The target is a PcfJ domain-containing protein from Enterococcus.

Target sequence: MKKLEQEIDEYMFLVPKKLEEIVEEGKNLNHCVGSYVEKHKTGETTIIFMRKKESQDQSLYTIEYKNKHIVQIQGYKNKEVIPEKVREVANKWVKKIS

Starting antibody Fv, numbered sequentially along each chain: VH: EVKLEESGGGLVQPGGSMKLSCAASGFKLGHVYNDWVRQSPEKGLEWVAEIGNIYTDTAIHYAESVKGRFTVSRDDSKSSVYLQMNSLRAEDTGIYYCSGLDGIYWGQGTLVTVSA VL: QVVLTQSPGIMSASPGEKVTITCSASSSVKYMYWFQQKPGTSPKLWIYSTSILESGVPARFRGSGSGTSYSLTISRMEAEDAATYYCQQHSSYPYTFGGGTKLEIK

Co-folded model of the target and the binder:
Amino acid sequence: MKKLEQEIDEYMFLVPKKLEEIVEEGKNLNHCVGSYVEKHKTGETTIIFMRKKESQDQSLYTIEYKNKHIVQIQGYKNKEVIPEKVREVANKWVKKIS
Amino acid sequence: EVKLEESGGGLVQPGGSMKLSCAASGFKLGHVYNDWVRQSPEKGLEWVAEIGNIYTDTAIHYAESVKGRFTVSRDDSKSSVYLQMNSLRAEDTGIYYCSGLDGIYWGQGTLVTVSA
Amino acid sequence: QVVLTQSPGIMSASPGEKVTITCSASSSVKYMYWFQQKPGTSPKLWIYSTSILESGVPARFRGSGSGTSYSLTISRMEAEDAATYYCQQHSSYPYTFGGGTKLEIK
């Protein structure tokens, strides 16, 4: 497993390989696709998929990761409040990959 | 800004070897998958090989026409990708491009001519 | 391997004319990518994931299709659109390209 891709608690953190995976994530979560692609193009921002480890092919949360920090976590329709447990797991992920 | 730059092309005899380099600037090459794509008048654009980023260790693939003869590698400390070409044939002649991020970035290309 | 067949191989269009370029796949692919190339330059990503225009691509371009049938359409031909267009699939290795469509202005 590569450094950024980790299994933590019930979640798996995945790095997209292809532009189409980023597009699919945006469609599945009803996000603005162009925003994700533009951030990915900078090369300094990494888009990370945070999914259940048992259903890694199903979009759940999208993380914008830059300079060793989580910039944003977004779920369905990007207006949903992110549960505290999800933020806690994501913070464990940041510590583990540092 | 992101730039990719190929080098190492030239004239080589059939059966010879040549190593191409692709250097990246403006980002860390280990962030992206890299592809080698070649172009000739006869065949147009032809995907040659792909090497994955530092986050995946299983993403090295080759076109059937080059398997066993070409080897792709990466040196992240130099922000570079390489294509080692052995047992070269006339049909390997073409412009070789380094491409990243599913074709968002392309180098200028380097010409490889395989001729007696 | 998935073979991509582009049609037509060469075509000419007058300014303002609607242009349609097709790309047929020998087996189903999930998405199509399109590249524009002008003589003496590297290919440029034009349309990705079937229908999404790359930044800087004029709104007169459109990509569509699914399965084995994909197309690139220009609603109103402009002189600057004269180029060779290639389709490419990323559904299975090898990531094959179509043979290209050379689009000329009349």

All structures here are computed, and effects on binding are judged from those predictions rather than measured.

The first candidate puts alanine in place of heavy-chain Leu101, in CDR-H3. Basically, this pushes predicted binding downward. Leucine rests against target Lys41, whereas the alanine version cannot be placed on the target with confidence. A methyl group is probably too short to cover the hydrocarbon stem of that lysine. The starting design remains the parent, the best design so far.

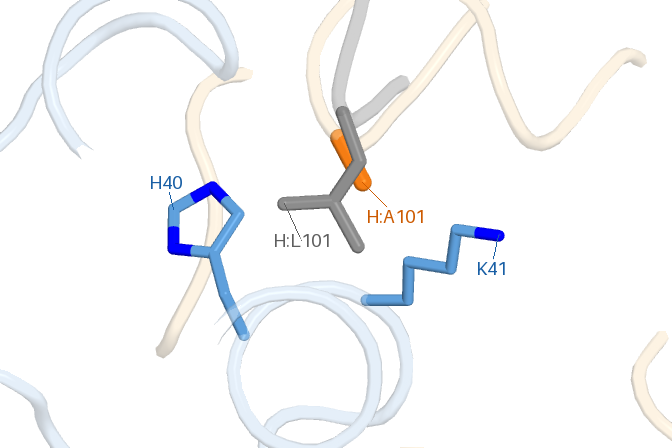
Alanine in place of heavy-chain Leu101, with the old side chain gray, the new one orange, and target His40 and Lys41 blue. Here and below, any dashes link polar atoms that lie close in one sampled model; some don't hold up in repeat predictions, and the text doesn't count them.

With isoleucine in place of heavy-chain Asn53, in CDR-H2, the complex is predicted to be more stable. Asparagine has no consistent partner, while isoleucine grazes target Val15, a nonpolar neighbor that plausibly suits it. Elsewhere, heavy-chain Asp102 gains a salt bridge to target Lys18, light-chain Tyr95 loses its hydrogen bond to that lysine, and heavy-chain His31 leaves target Gly43, so the benefit may be partly indirect. Ile53 is carried forward.

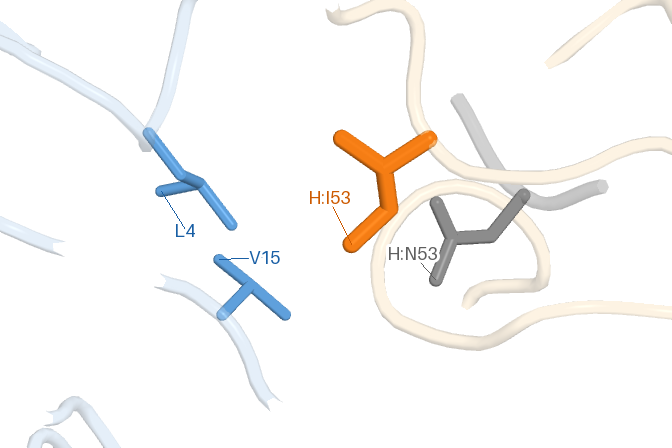
Isoleucine in place of heavy-chain Asn53, with target Leu4 and Val15.

Next come tryptophan in place of light-chain Ser49, in CDR-L2, and lysine in place of light-chain His90, in CDR-L3. This variant is one to drop, as it is predicted to bind far worse. In the parent, serine skims target Leu19, Glu20 and Val23, and histidine lies against target Lys18. The candidate has no reliable binding arrangement. Tryptophan may be too bulky, and lysine may repel Lys18, but their effects cannot be separated.

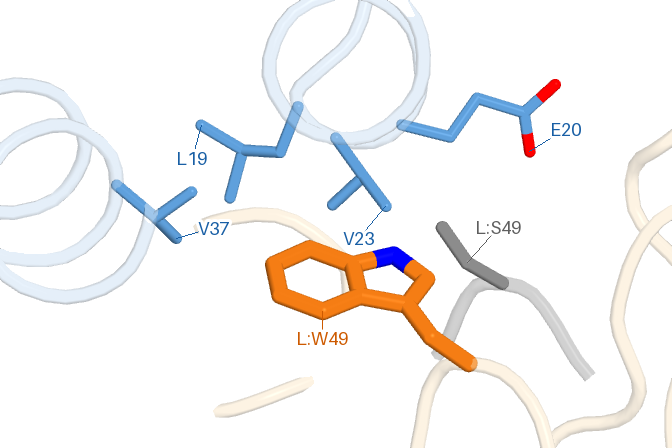
Tryptophan in place of light-chain Ser49, with target Leu19, Glu20, Val23 and Val37.

Alanine in place of heavy-chain Leu101 returns, now on the parent carrying Ile53. In its presence, modelled binding appears diminished. Leucine's packing against target His40 and Lys41 gives way to a faint contact with target Leu19. Heavy-chain CDR-H1 picks up contacts with target Thr42 and Gly43 while losing a hydrogen bond to Thr46. These shifts apparently cannot make up for the missing nonpolar bulk, and leucine stays.

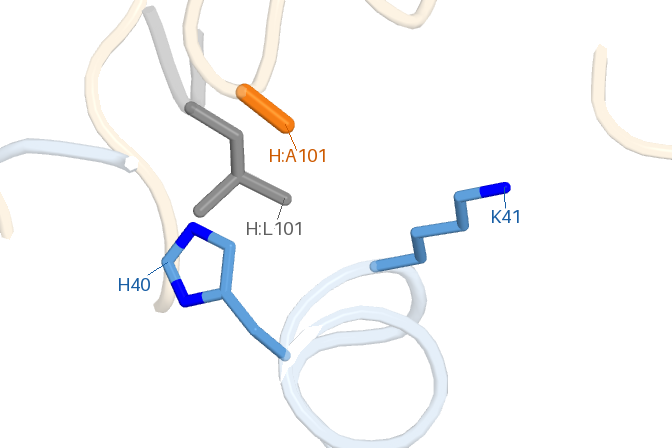
Alanine in place of heavy-chain Leu101, with target His40 and Lys41.

Now consider glutamate in place of heavy-chain Asp102, in CDR-H3. This pushes predicted binding sharply downward. Both acids lie against target Lys18 and Leu19 and hydrogen-bond to the backbone there, but only aspartate forms the salt bridge to Lys18. Heavy-chain Glu50 also loses its salt bridge to that lysine. The charge is unchanged, so the extra methylene probably upsets the local geometry. The parent keeps aspartate.

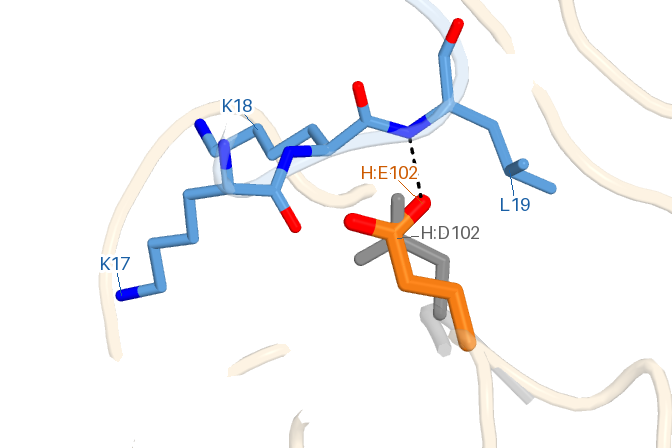
Glutamate in place of heavy-chain Asp102, with target Lys17, Lys18 and Leu19.

Following an edit that puts glutamate in place of heavy-chain Ile104, also in CDR-H3, the modelled complex is far less stable. Isoleucine nestles against target Leu19 and Lys41, and with glutamate no dependable placement emerges. An acid near a lysine can look attractive, but the likely cost here is burying a charge where nonpolar packing is needed. The edit is discarded.

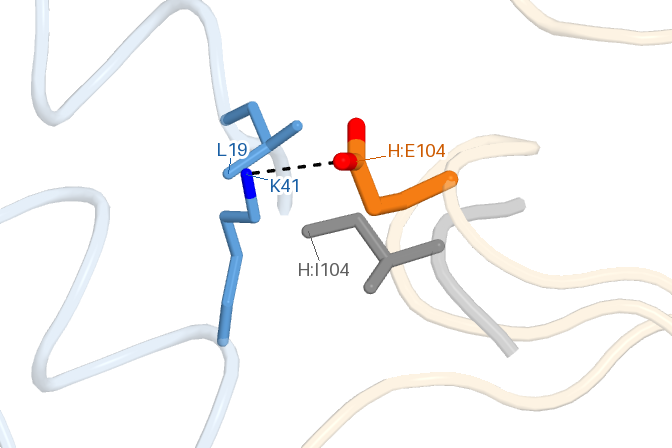
Glutamate in place of heavy-chain Ile104, with target Leu19 and Lys41.

Another candidate combines aspartate in place of heavy-chain Ile54, in CDR-H2, with methionine in place of light-chain Tyr48, in the framework. It is dropped, with much worse predicted binding. Ile54 has no lasting target contact, whereas Tyr48 covers a hydrophobic patch of target Leu19, Val23 and Val37. The edited antibody finds no convincing position on the target. Losing the ring is the more obvious suspect, though the pair does not isolate it.

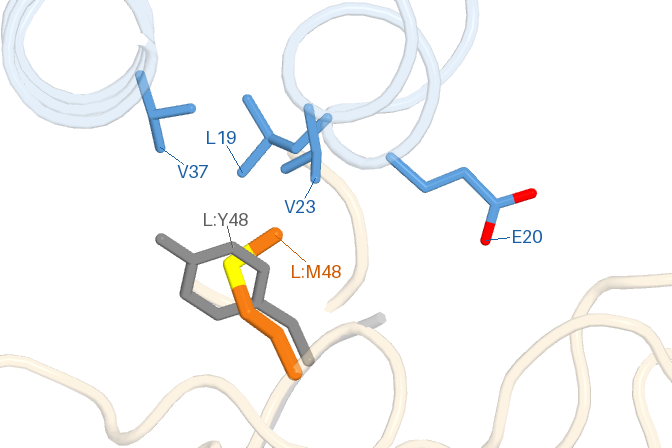
Methionine in place of light-chain Tyr48, with target Leu19, Glu20, Val23 and Val37.

With leucine in place of light-chain Tyr48 as the only edit, computed binding appears greatly diminished. Leucine keeps no steady hold on target Leu19, Val23 or Val37, and light-chain Tyr33 loses its packing and backbone hydrogen bond with target Glu20. Hydrophobicity alone seems insufficient, and the patch probably needs the reach and broad face of the ring. Tyrosine stays.

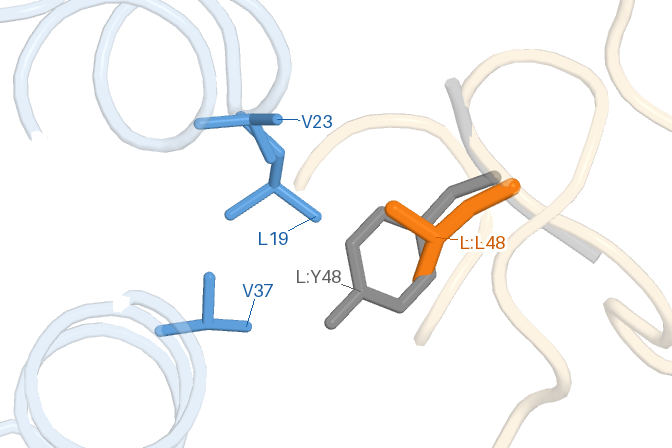
Leucine in place of light-chain Tyr48, with target Leu19, Val23 and Val37.

Take serine in place of heavy-chain Tyr55, in CDR-H2, together with glutamine in place of light-chain Glu54, in CDR-L2. Basically, the pair leaves predicted binding about where it was. Position 55 trades a marginal contact with target Lys2 for one with Lys3, and glutamine only brushes target Lys41, where glutamate forms a salt bridge. New heavy-chain packing against target Met1 and Glu5 may offset that loss. Neither edit is kept.

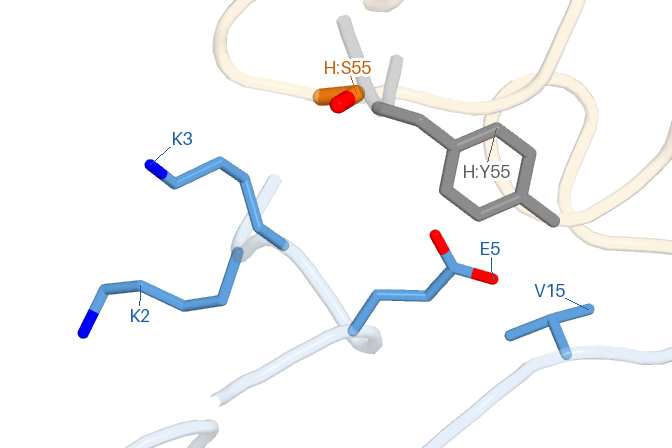
Serine in place of heavy-chain Tyr55, with target Lys2, Lys3, Glu5 and Val15.

With glutamine in place of light-chain Tyr48, the complex is expected to be far less stable. The parent's ring sits on target Leu19, Val23 and Val37, while the candidate's placement is too uncertain to assign contacts. A flexible polar amide is presumably a poor substitute for an aromatic surface over these side chains. The parent is unchanged.

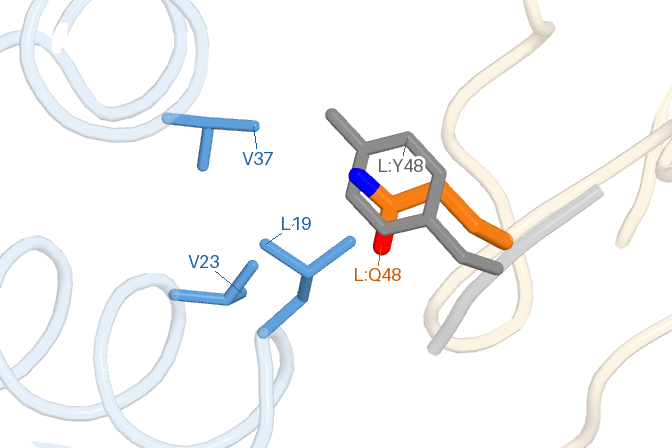
Glutamine in place of light-chain Tyr48, with target Leu19, Val23 and Val37.

The next candidate has threonine in place of light-chain Ser49 and arginine in place of light-chain Ser91, in CDR-L3. This variant is a keeper, predicted to bind better. Where Ser49 only skims the surface, threonine settles against target Glu20 and Val23, plausibly through its added methyl group. Position 91 has no consistent target contact before or after. Elsewhere, heavy-chain Leu101 gains packing with target Leu19, although light-chain Glu54 comes near the like charge of target Glu38. Neither edit can be credited alone, and both enter the parent.

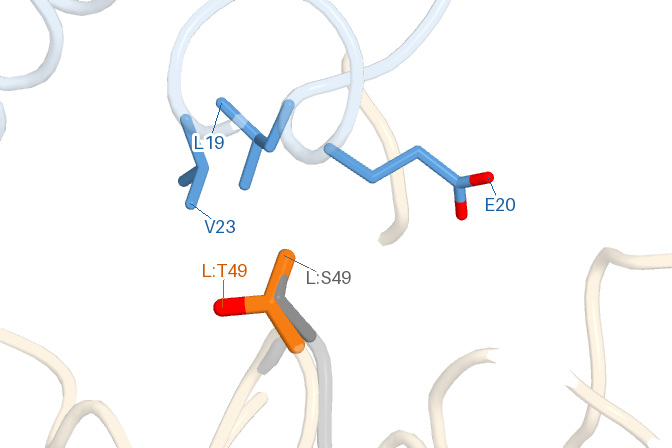
Threonine in place of light-chain Ser49, with target Leu19, Glu20 and Val23.

In the presence of asparagine in place of light-chain Ser55, in CDR-L2, predicted binding appears diminished. Serine lightly touches target Glu38 and Lys41, and asparagine makes a hydrogen bond to Glu38, while heavy-chain Lys28 loses contact with target Gly43. These contacts do not clearly explain the decline, but they show that a new hydrogen bond need not be a net gain. Serine is retained.

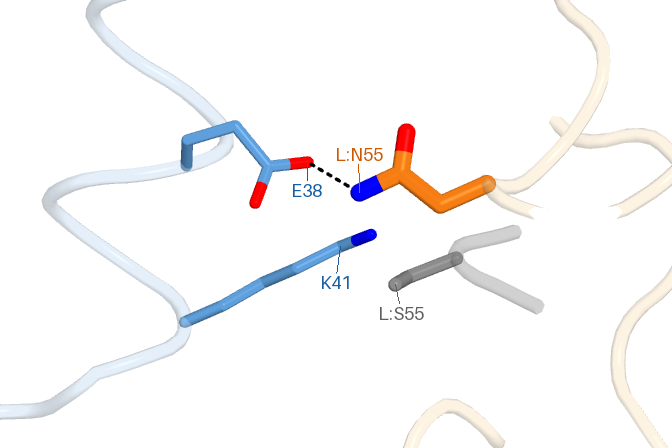
Asparagine in place of light-chain Ser55, with target Glu38 and Lys41.

Lysine in place of heavy-chain Tyr33, in CDR-H1, pushes predicted binding upward. Tyrosine leans on target Lys17, which the new lysine hardly reaches. The gains appear in heavy-chain CDR-H2: Ile53 now meets Lys17, Tyr55 forms a backbone-to-backbone hydrogen bond with target Glu5, and Thr56 also hydrogen-bonds to Glu5. Removing the ring may let this loop settle closer, outweighing the packing lost between heavy-chain Asp102 and target Lys18. Lys33 joins the parent.

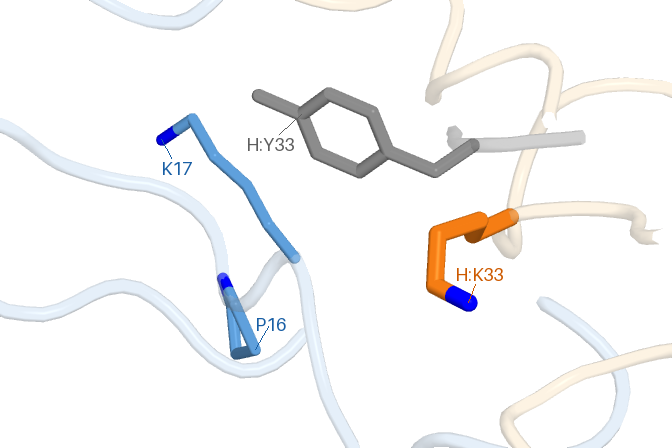
Lysine in place of heavy-chain Tyr33, with target Pro16 and Lys17.

Following the introduction of phenylalanine in place of light-chain Tyr95, in CDR-L3, the modelled complex is about equally stable. Either ring makes only glancing contact with target Lys18, which suggests that the hydroxyl contributes little in this parent. The edit is not carried forward.

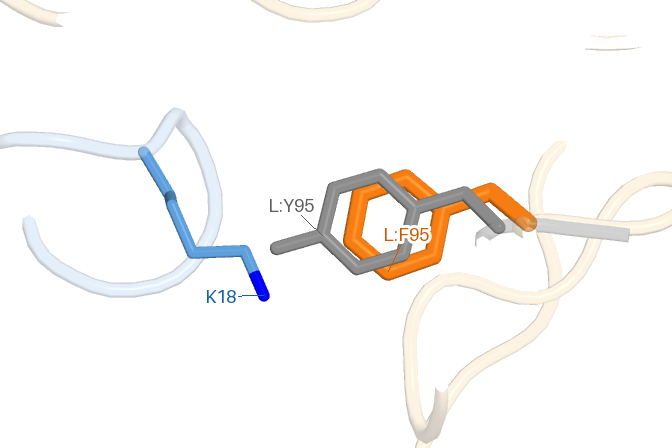
Phenylalanine in place of light-chain Tyr95, with target Lys18.

Now pair glutamate in place of heavy-chain Asp102 with asparagine in place of light-chain Tyr48. This variant is dropped, since it is expected to bind far worse. Glutamate preserves the hydrogen bond to the target Leu19 backbone and adds packing against Lys18. Asparagine merely grazes Leu19, where tyrosine covers both Leu19 and Val23, and heavy-chain His31 loses its hold on target His40, Gly43 and Thr46. Both edits may contribute, given the earlier single edits at these positions.

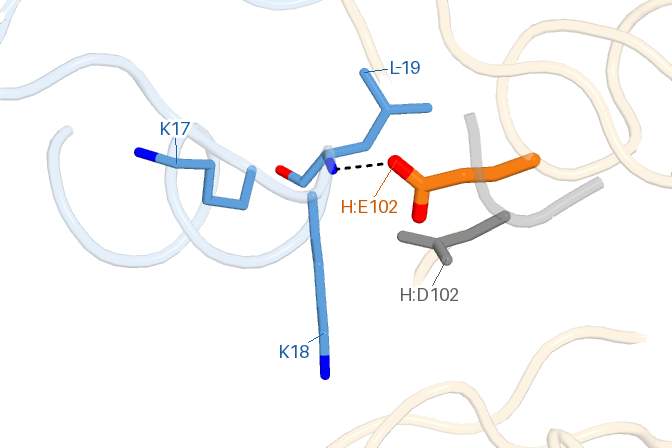
Glutamate in place of heavy-chain Asp102, with target Lys17, Lys18 and Leu19.

The best design overall carries lysine in place of Tyr33 and isoleucine in place of Asn53 on the heavy chain, with threonine in place of Ser49 and arginine in place of Ser91 on the light chain. Its interface is modelled with confidence, and its predicted binding is far better than that of the starting antibody.

Final sequence: VH: EVKLEESGGGLVQPGGSMKLSCAASGFKLGHVKNDWVRQSPEKGLEWVAEIGIIYTDTAIHYAESVKGRFTVSRDDSKSSVYLQMNSLRAEDTGIYYCSGLDGIYWGQGTLVTVSA VL: QVVLTQSPGIMSASPGEKVTITCSASSSVKYMYWFQQKPGTSPKLWIYTTSILESGVPARFRGSGSGTSYSLTISRMEAEDAATYYCQQHRSYPYTFGGGTKLEIK

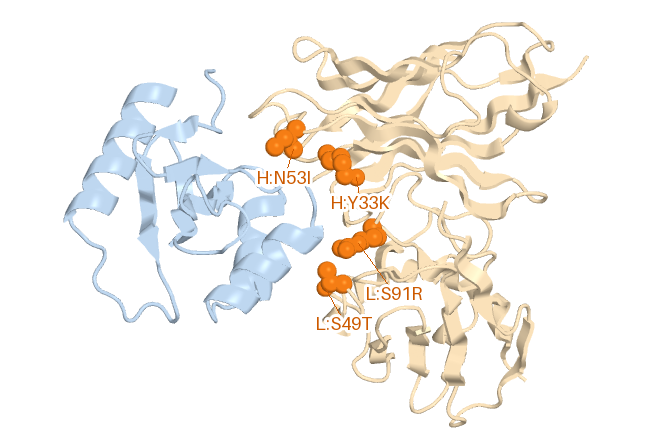
The whole final complex, with the target pale blue, the antibody pale orange, and side chains that differ from the start as orange spheres.

Against this target, the predictions favor well-fitted nonpolar cover for Leu19, Val23 and the stem of Lys41. That means tyrosine at light-chain 48, leucine at heavy-chain 101 and isoleucine at heavy-chain 104, with a small residue such as threonine at light-chain 49. They also favor the short acid aspartate at heavy-chain 102, bonded to the target Leu19 backbone. Around this core, light-chain Lys30, Tyr31 and Tyr33 make polar contacts with target Glu24 or Glu20, though no edit tests them.

Toward the target's N-terminus, the predictions prefer isoleucine at heavy-chain 53 and lysine over tyrosine at heavy-chain 33, with CDR-H2 lying along target Glu5, Val15 and Lys17. Light-chain 95 tolerates losing its hydroxyl. The changes to avoid are replacing the light-chain Tyr48 ring with an aliphatic or amide side chain, shortening heavy-chain Leu101, lengthening heavy-chain Asp102, putting an acid at heavy-chain 104 or asparagine at light-chain 55, and combining tryptophan at light-chain 49 with lysine at light-chain 90.